Scientist: The target is the phosphotransferase system EIIB protein from Actinomycetes.

Target sequence: MSAKAESLIAAIGGRSNIGNVEACITRLRIEVSDPTKVDEEALREAGAFGVVLQGPVVQVVVGPEADALSAAMSKLLA

Starting nanobody, numbered sequentially: QVQLVESGGGLVQAGGSLRLSCAASGSISSINLMGWYRQAPGKQRELVAAILSGGSTFYADSVKGRFTISRDNAKNTVYLQMNSLKPGDTAVYYCNLEIFTEYRDYAYWGQGTQVTVSS

Folding the sequences together gives this model.
């Protein structure tokens, strides 16, 4: 769980690029400062099933562990 | 307004197959994520399978190798092919559609279709 959360954070451009992380059903809704730093391939390697970029928002589909991953990421970003 | 119509449920013997369909109608934009969930009596609703507009899929471990999700983007329809059915697959199956936007996300759920697998 923690290693996966760390990998997701790195793939999104690191702590400095992340403003907010929320879970919704199977996905993480992540607000980012610079969308060009988001590495979609790295997200898939970290366990994402899919990625959707919409301006400053990254939707990362991770499946049923989304709530647990969101909590782990939030702890690491604190 | 978005309406979801599920079909294809029913009673089937263990080892049998069913194909569920869920068609979305109404004024909708491109659908980002489509999925099937199920809920057995007295249990929480669980994700069975999901598919993104780009074709990437997810399956619960309990159905891998037996169930196949697919989508027809032109018809805004999602399908679930269920093979090698077991009594433990008995549940009400719900389709779910999600649309992601920069400002908000939208989720729509079907009314559910009963699948019963007899031994």
């Amino acid at each position: 769980m923690s290693a996966k959360a760390e990998s997701l954070i790195a793939a999104i451009g690191g702590r400095s690029n992340i403003g907010n992380v929320e879970a919704c059903i199977t996905r993480l809704r992540i607000e980012v400062s610079d969308p060009t730093k988001v590495d979609e391939e790295a997200l898939r390697e970290a366990g994402a099933f899919g990625v959707v970029l919409q301006g400053p928002v990254v939707q990362v589909v991770v499946g049923p562990e989304a709530d647990a991953l969101s909590a782990a990421m939030s702890k690491l970003l604190a | 307004q978005v309406q979801l119509v599920e079909s294809g449920g029913g009673l089937v013997q263990a080892g049998g197959s069913l194909r569920l369909s869920c068609a979305a109608s109404g004024s909708i934009s491109s659908i980002n994520l489509m999925g099937w969930y199920r809920q057995a009596p007295g249990k929480q609703r669980e994700l069975v399978a999901a598919i993104l507009s780009g074709g990437s899929t997810f399956y619960a471990d309990s159905v891998k190798g037996r169930f196949t999700i697919s989508r027809d983007n032109a018809k805004n329809t999602v399908y679930l092919q269920m093979n090698s059915l077991k009594p433990g697959d008995t549940a009400v199956y719900y389709c779910n559609l999600e649309i992601f936007t920069e400002y908000r996300d939208y989720a729509y759920w079907g009314q559910g279709t009963q699948v019963t697998v007899s031994s």

Colleague: All structures and binding outcomes here are computed predictions, untested by experiment.

Scientist: What happens with Leu52Tyr in the nanobody's CDR2, plus Glu98Trp and Thr101Pro in CDR3?

Colleague: Predicted affinity falls. Originally, Leu52 rests against target Gly50 and Val61, Glu98 forms a salt bridge with target Arg27, and Thr101's backbone hydrogen-bonds to target Arg29. The variant has no reliable placement, so added bulk, lost charge and a constrained backbone are all suspects.

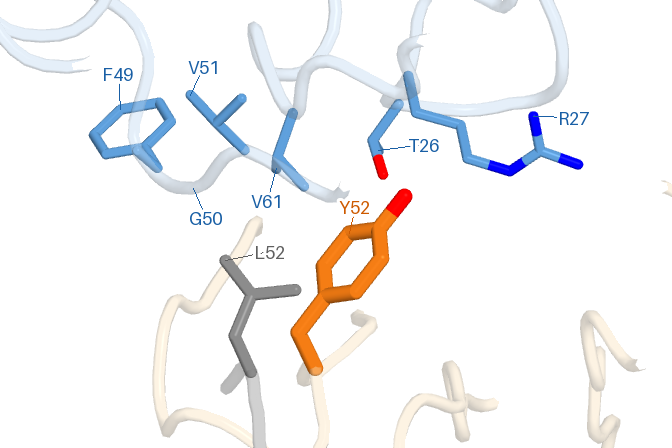
Leu52Tyr near target Phe49, Gly50 and Val61, with the old side chain gray, the new one orange and target residues blue. These views use one predicted model apiece and draw its polar contacts as dashes; the text follows the consensus of the predictions, so the two can differ.

Scientist: What about Leu52Val, with Glu102Tyr and Asp105Leu in CDR3?

Colleague: This is predicted to diminish binding, leaving the pose uncertain. Glu102 originally touches target Pro56 and bonds through its backbone to Arg29. Asp105 pairs with the target's Arg27 and Arg29 and hydrogen-bonds to Gln59. Leucine can do neither, though the other changes may contribute.

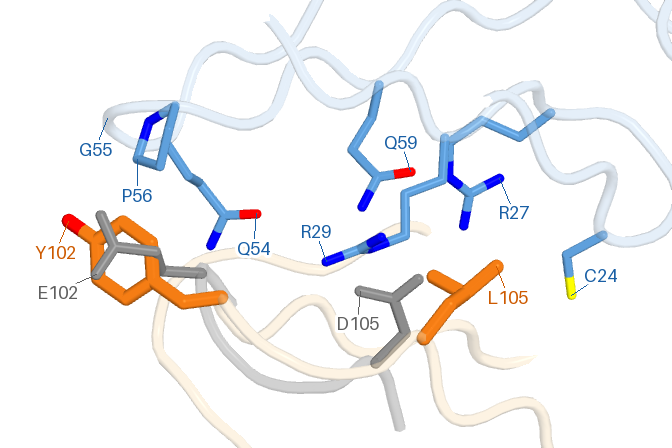
Asp105Leu and Glu102Tyr near target Arg27, Arg29, Pro56 and Gln59.

Scientist: And Phe58Glu alone, in CDR2?

Colleague: Predicted affinity drops, with no dependable pose. Phe58 lies against target Phe49, and a charged carboxylate is probably a poor partner for that nonpolar ring.

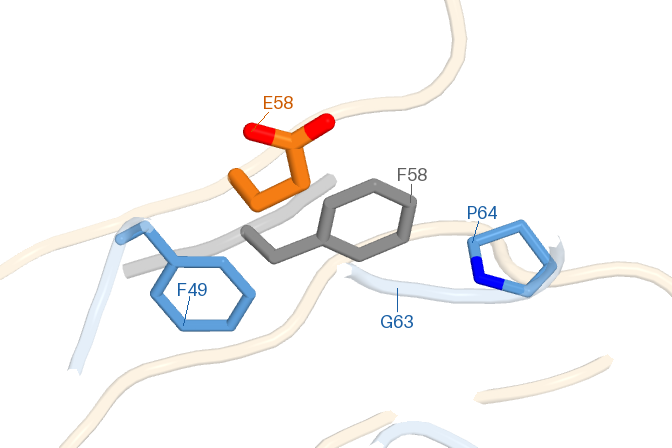
Phe58Glu beside target Phe49, Gly63 and Pro64.

Scientist: How do Glu98Leu, Glu102Asn and Asp105Asn fare?

Colleague: They are predicted to diminish binding, and the docking becomes uncertain. Three negative charges disappear, two of which paired with target Arg27. That suggests the arginine needs acidic partners, but no change is isolated.

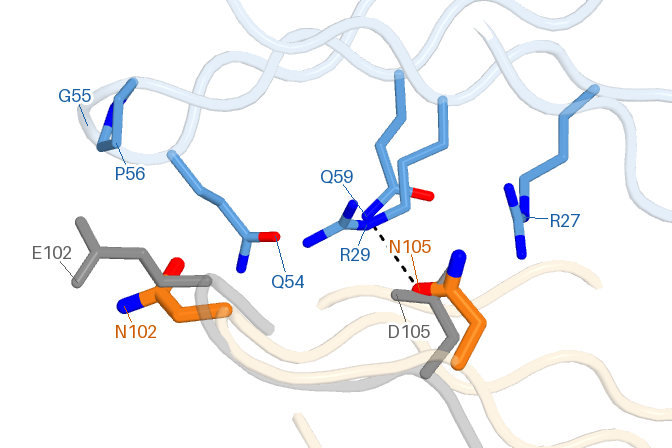
Asp105Asn and Glu102Asn near target Arg27, Arg29 and Pro56.

Scientist: What about Thr57Asn in CDR2, with Phe100Leu and Arg104Ile in CDR3?

Colleague: Predicted affinity is essentially unchanged. Phe100 packs against target Arg27, Val52 and Gln59, with a backbone bond to Gln54; leucine keeps only the first two contacts. Asn57 newly grazes target Phe49, while position 104 stops brushing Arg29. Backbone bonds to target Arg29 also vanish, perhaps offset by new packing from nanobody Leu47 and Phe58. The starting nanobody remains the best design so far.

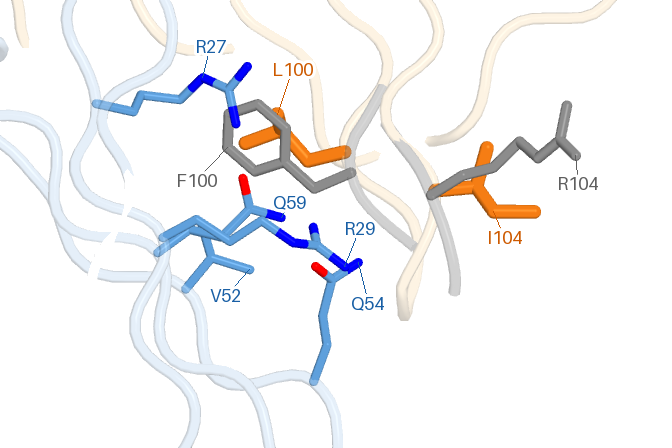
Phe100Leu and Arg104Ile near target Arg27, Arg29, Val52 and Gln59.

Scientist: And Phe58Tyr, Glu98Trp and Thr101Arg?

Colleague: Predicted affinity falls, and no convincing complex emerges. Glu98's salt bridge is again removed, and Arg101 puts positive charge where threonine bonded to target Arg29. Either could hurt, so tyrosine's effect at 58 is unclear.

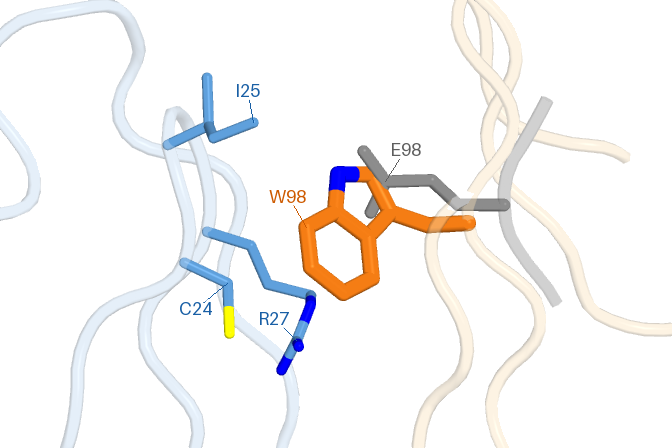
Glu98Trp beside target Cys24, Ile25 and Arg27.

Scientist: What comes of Leu33Ile in CDR1, with Thr57Met and Phe58Trp?

Colleague: These are predicted to boost binding. Leu33 only grazed target Thr26, whereas Ile33 packs against Arg27 and Val61. The larger Trp58 covers target Pro64 as well as Phe49, which Met57 just brushes. Elsewhere, Glu98 gains a hydrogen bond to target Thr26, Thr101's backbone switches from Arg29 to Gln59, and Asp105 loses its Arg29 bridge. Broader nonpolar packing plausibly explains the gain, though the credit cannot be divided. All three changes carry forward.

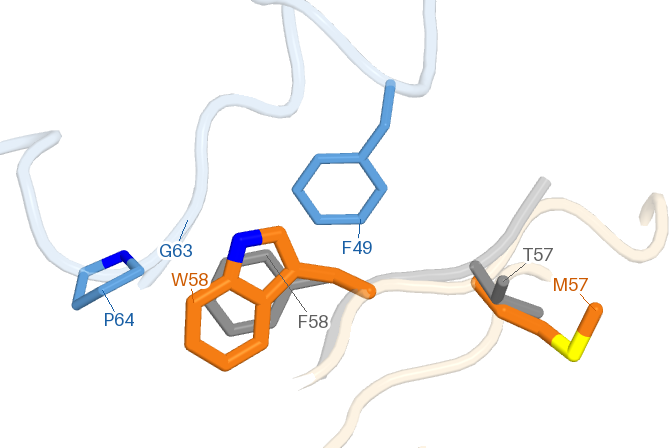
Phe58Trp and Thr57Met near target Phe49, Gly63 and Pro64.

Scientist: On that design, what about Ser56Arg in CDR2, with Glu102Arg and Tyr103Asp in CDR3?

Colleague: Predicted affinity declines. Arg56 keeps serine's hydrogen bond to the backbone of target Phe49 but approaches Arg44, so repulsion may be responsible. Arg102 keeps its backbone bond to target Arg29 and trades packing on Gln54 and Val57 for Pro56. Position 103 only skims Arg29 either way.

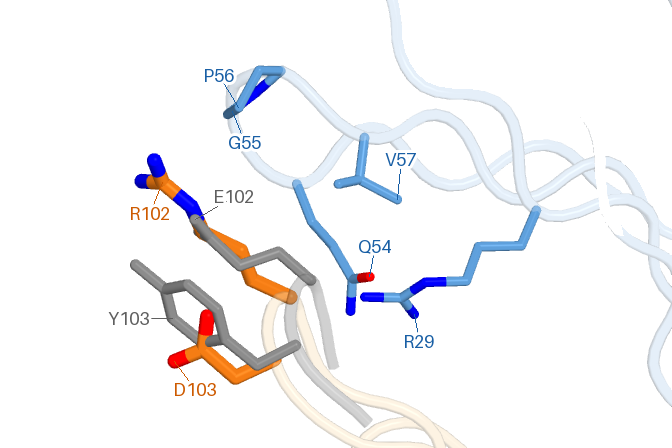
Glu102Arg and Tyr103Asp near target Arg29, Gln54, Pro56 and Val57.

Scientist: And Phe100Gln alone?

Colleague: It is predicted to diminish binding sharply, with no trustworthy pose. Polar glutamine replaces the ring lying across target Arg27, Val52 and Gln59. Since leucine was tolerated in an earlier combination, nonpolar bulk may matter more than aromaticity.

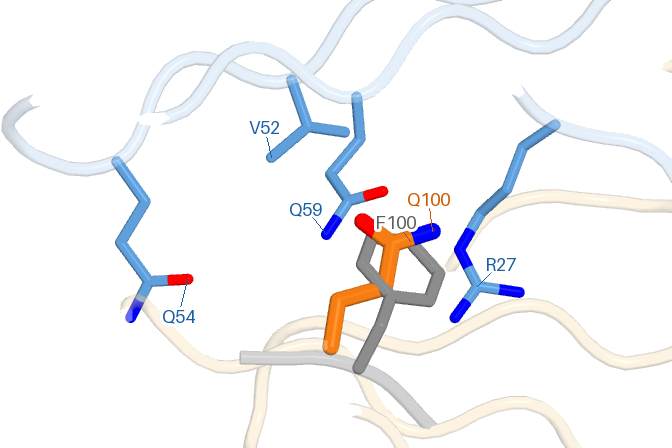
Phe100Gln among target Arg27, Val52, Gln54 and Gln59.

Scientist: What does Leu52Ser do?

Colleague: Predicted affinity falls steeply, and the placement becomes unreliable. Leu52 now covers target Phe49, Gly50 and Val61, and serine is probably too small and polar for that hydrophobic patch.

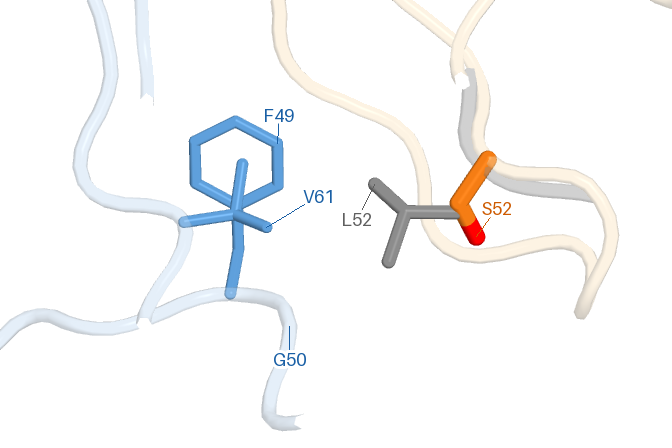
Leu52Ser, overlaid on the earlier design's pose, near target Phe49, Gly50 and Val61.

Scientist: How about Leu52Thr, Thr101Tyr and Tyr103Phe?

Colleague: Again predicted affinity falls a long way, without a settled pose. Thr101 had a backbone bond to target Gln59, and Tyr103 hardly met the target. Given the serine result, a short polar residue at 52 is a likely cause, though not an isolated one.

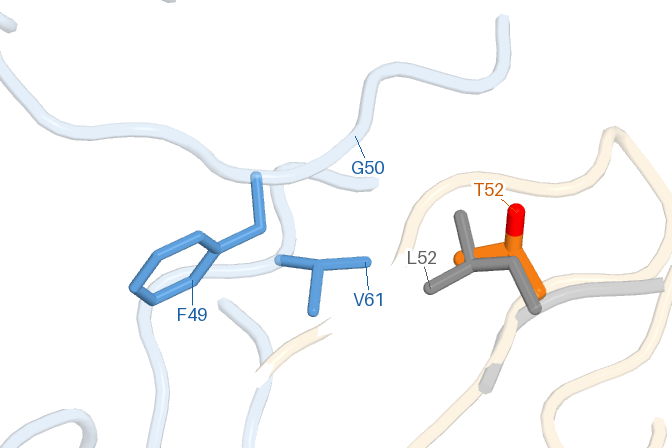
Leu52Thr beside target Phe49, Gly50 and Val61.

Scientist: And Leu52Phe, Ser56Thr and Asp105Gln?

Colleague: They are predicted to diminish binding greatly, and no clear docking results. Phenylalanine might crowd leucine's patch, threonine might disturb Ser56's backbone contact with target Phe49, and glutamine cannot keep Asp105's salt bridge to target Arg27.

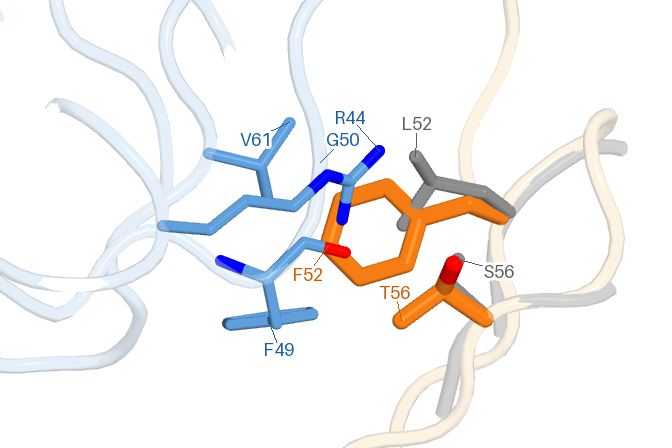
Leu52Phe and Ser56Thr, overlaid on the earlier design's pose, near target Arg44, Phe49, Gly50 and Val61.

Scientist: What about Ile31Asn in CDR1?

Colleague: Predicted affinity rises. Both side chains pack against target Val52, so the contacts do not explain why. Asn31 joins the best design so far.

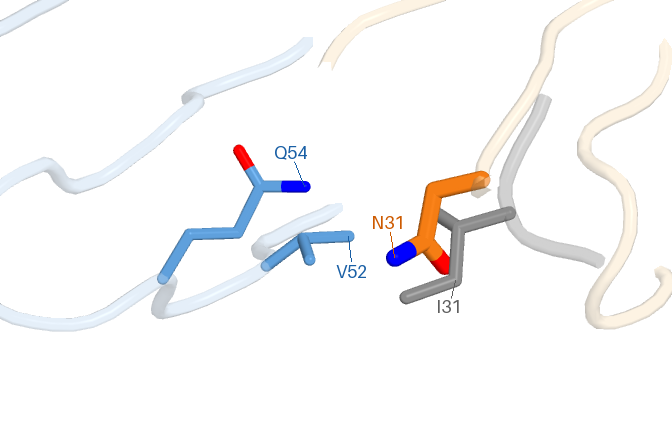
Ile31Asn beside target Val52 and Gln54.

Scientist: And Asp105Ile alone?

Colleague: It is predicted to diminish binding severely, leaving no credible pose. Asp105 touches target Cys24 and pairs with Arg27. This change isolates the position, and suggests that a nonpolar side chain cannot replace the acid there.

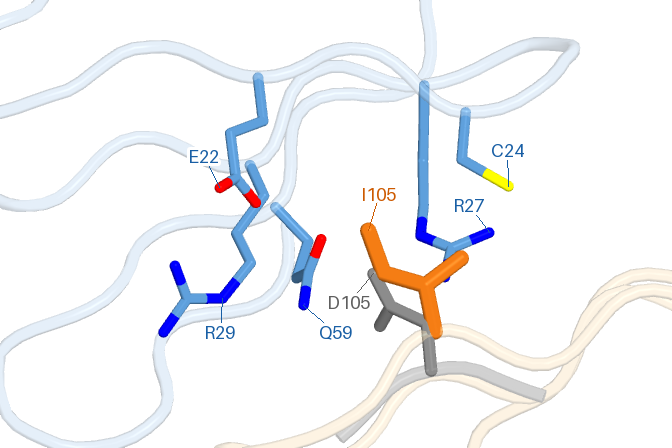
Asp105Ile near target Cys24, Arg27 and Arg29.

Scientist: What happens with Glu102Arg, Tyr103Phe and Arg104Glu?

Colleague: The combination is predicted to boost binding. Glu102 bonded through its backbone to target Arg29 and touched Pro56; Arg102 keeps both, adds a backbone bond to Gln54, and packs against Gln54 and Val57. Phe103 and Glu104 only graze target Arg29, but Asp105 regains its bridge to it, perhaps helped by the charge reversal at 104. Arg102 also appeared in a variant with lower predicted affinity, so context seems to matter. All three changes are kept.

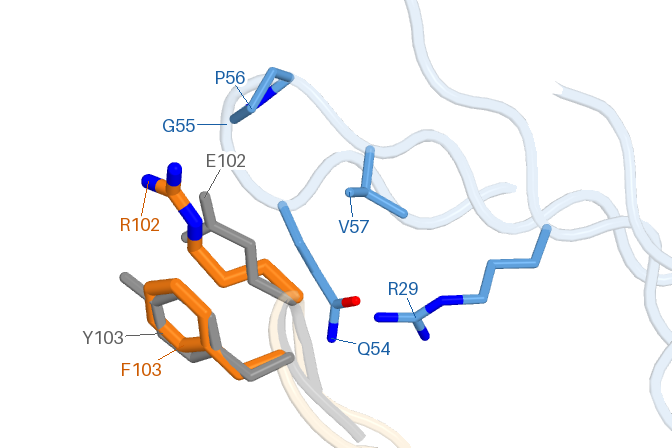
Glu102Arg and Tyr103Phe near target Arg29, Gln54, Pro56 and Val57.

Scientist: From there, what about Glu98Gln, Phe103Tyr and Glu104Gln?

Colleague: Predicted affinity falls. Gln98 still touches target Ile25 and hydrogen-bonds to Thr26, but its salt bridge to Arg27 becomes a hydrogen bond. Positions 103 and 104 remain peripheral, and Asp105 loses contact with target Cys24. Lost negative charge is the likeliest explanation.

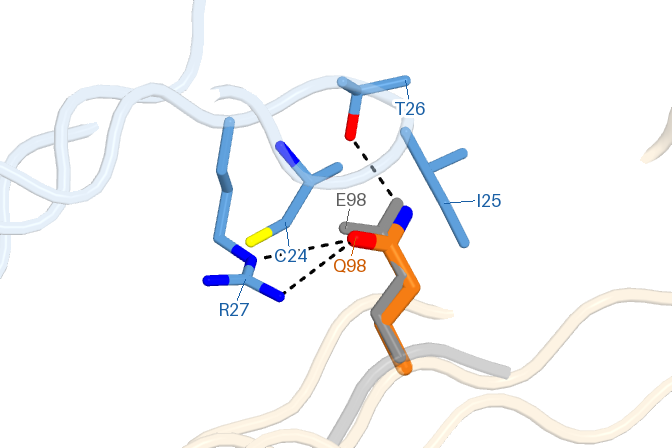
Glu98Gln beside target Cys24, Ile25, Thr26 and Arg27.

Scientist: And Ser56Trp, Trp58Phe and Asp105Gln?

Colleague: Predicted affinity drops heavily. Trp56 packs against target Arg44 and Phe49, where serine made only light contact, and Phe58 still reaches Phe49 and Pro64. Gln105, however, exchanges salt bridges to both target Arg27 and Arg29 for a hydrogen bond to Arg27, and Thr101 loses its backbone bond to Arg29. Those losses probably outweigh the added packing.

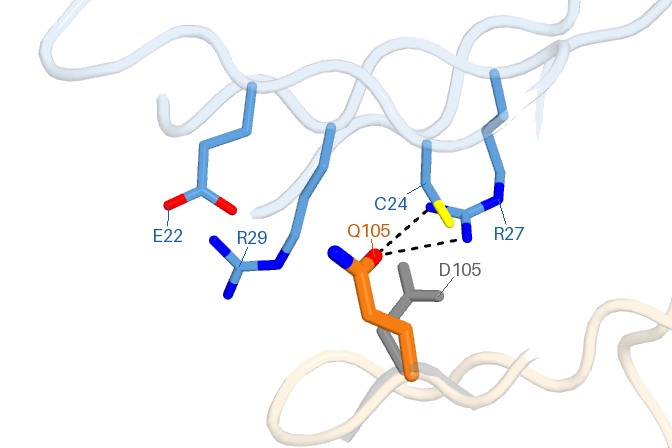
Asp105Gln near target Cys24, Arg27 and Arg29.

Scientist: What does Arg102Val do?

Colleague: It is predicted to diminish binding. Valine keeps the backbone bond to target Arg29 and packing on Gln54, but loses the Gln54 bond and the contacts with Pro56 and Val57. Arginine's reach appears useful here.

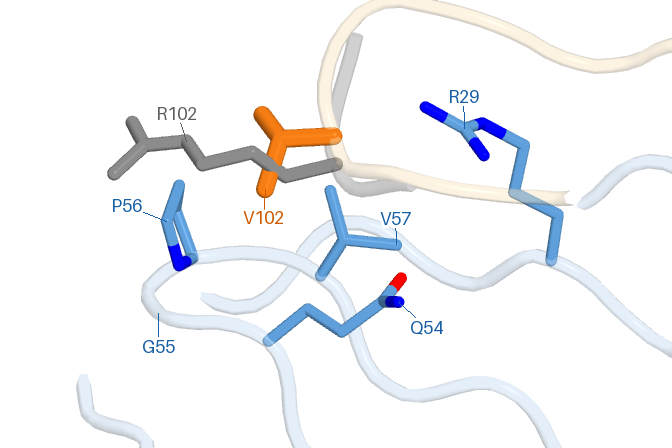
Arg102Val near target Arg29, Gln54, Pro56 and Val57.

Scientist: Which design is best overall?

Colleague: The one carrying Ile31Asn, Leu33Ile, Thr57Met, Phe58Trp, Glu102Arg, Tyr103Phe and Arg104Glu. Its predicted affinity is far above the start's, with moderate confidence in the modelled interface.

Final sequence: QVQLVESGGGLVQAGGSLRLSCAASGSISSNNIMGWYRQAPGKQRELVAAILSGGSMWYADSVKGRFTISRDNAKNTVYLQMNSLKPGDTAVYYCNLEIFTRFEDYAYWGQGTQVTVSS

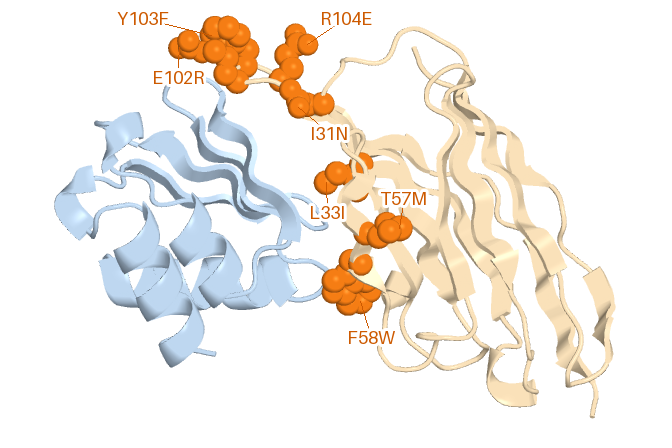
The final complex, with the target pale blue, the nanobody pale orange and side chains that differ from the start as orange spheres.

Scientist: So what does this target want from a binder?

Colleague: The predictions favor acids at nanobody positions 98 and 105, facing target Arg27 and, for 105, Arg29. They also favor nonpolar packing: Leu52 on target Phe49 and Val61, a large aromatic at 58 on Phe49 and Pro64, and a bulky hydrophobic residue at 100 across Arg27, Val52 and Gln59. Ile33 adds packing, and Asn31 is preferred for unclear reasons. The backbone at 101 and 102 bonds to target Arg29, with a long Arg102 reaching Gln54, Pro56 and Val57.

They disfavor neutralizing Glu98 or Asp105, putting glutamate at 58 or glutamine at 100, and shortening Arg102 to valine. Every variant replacing Leu52 also has lower predicted affinity, though only serine is isolated. More tentatively, they argue against positive charge at 56, near target Arg44.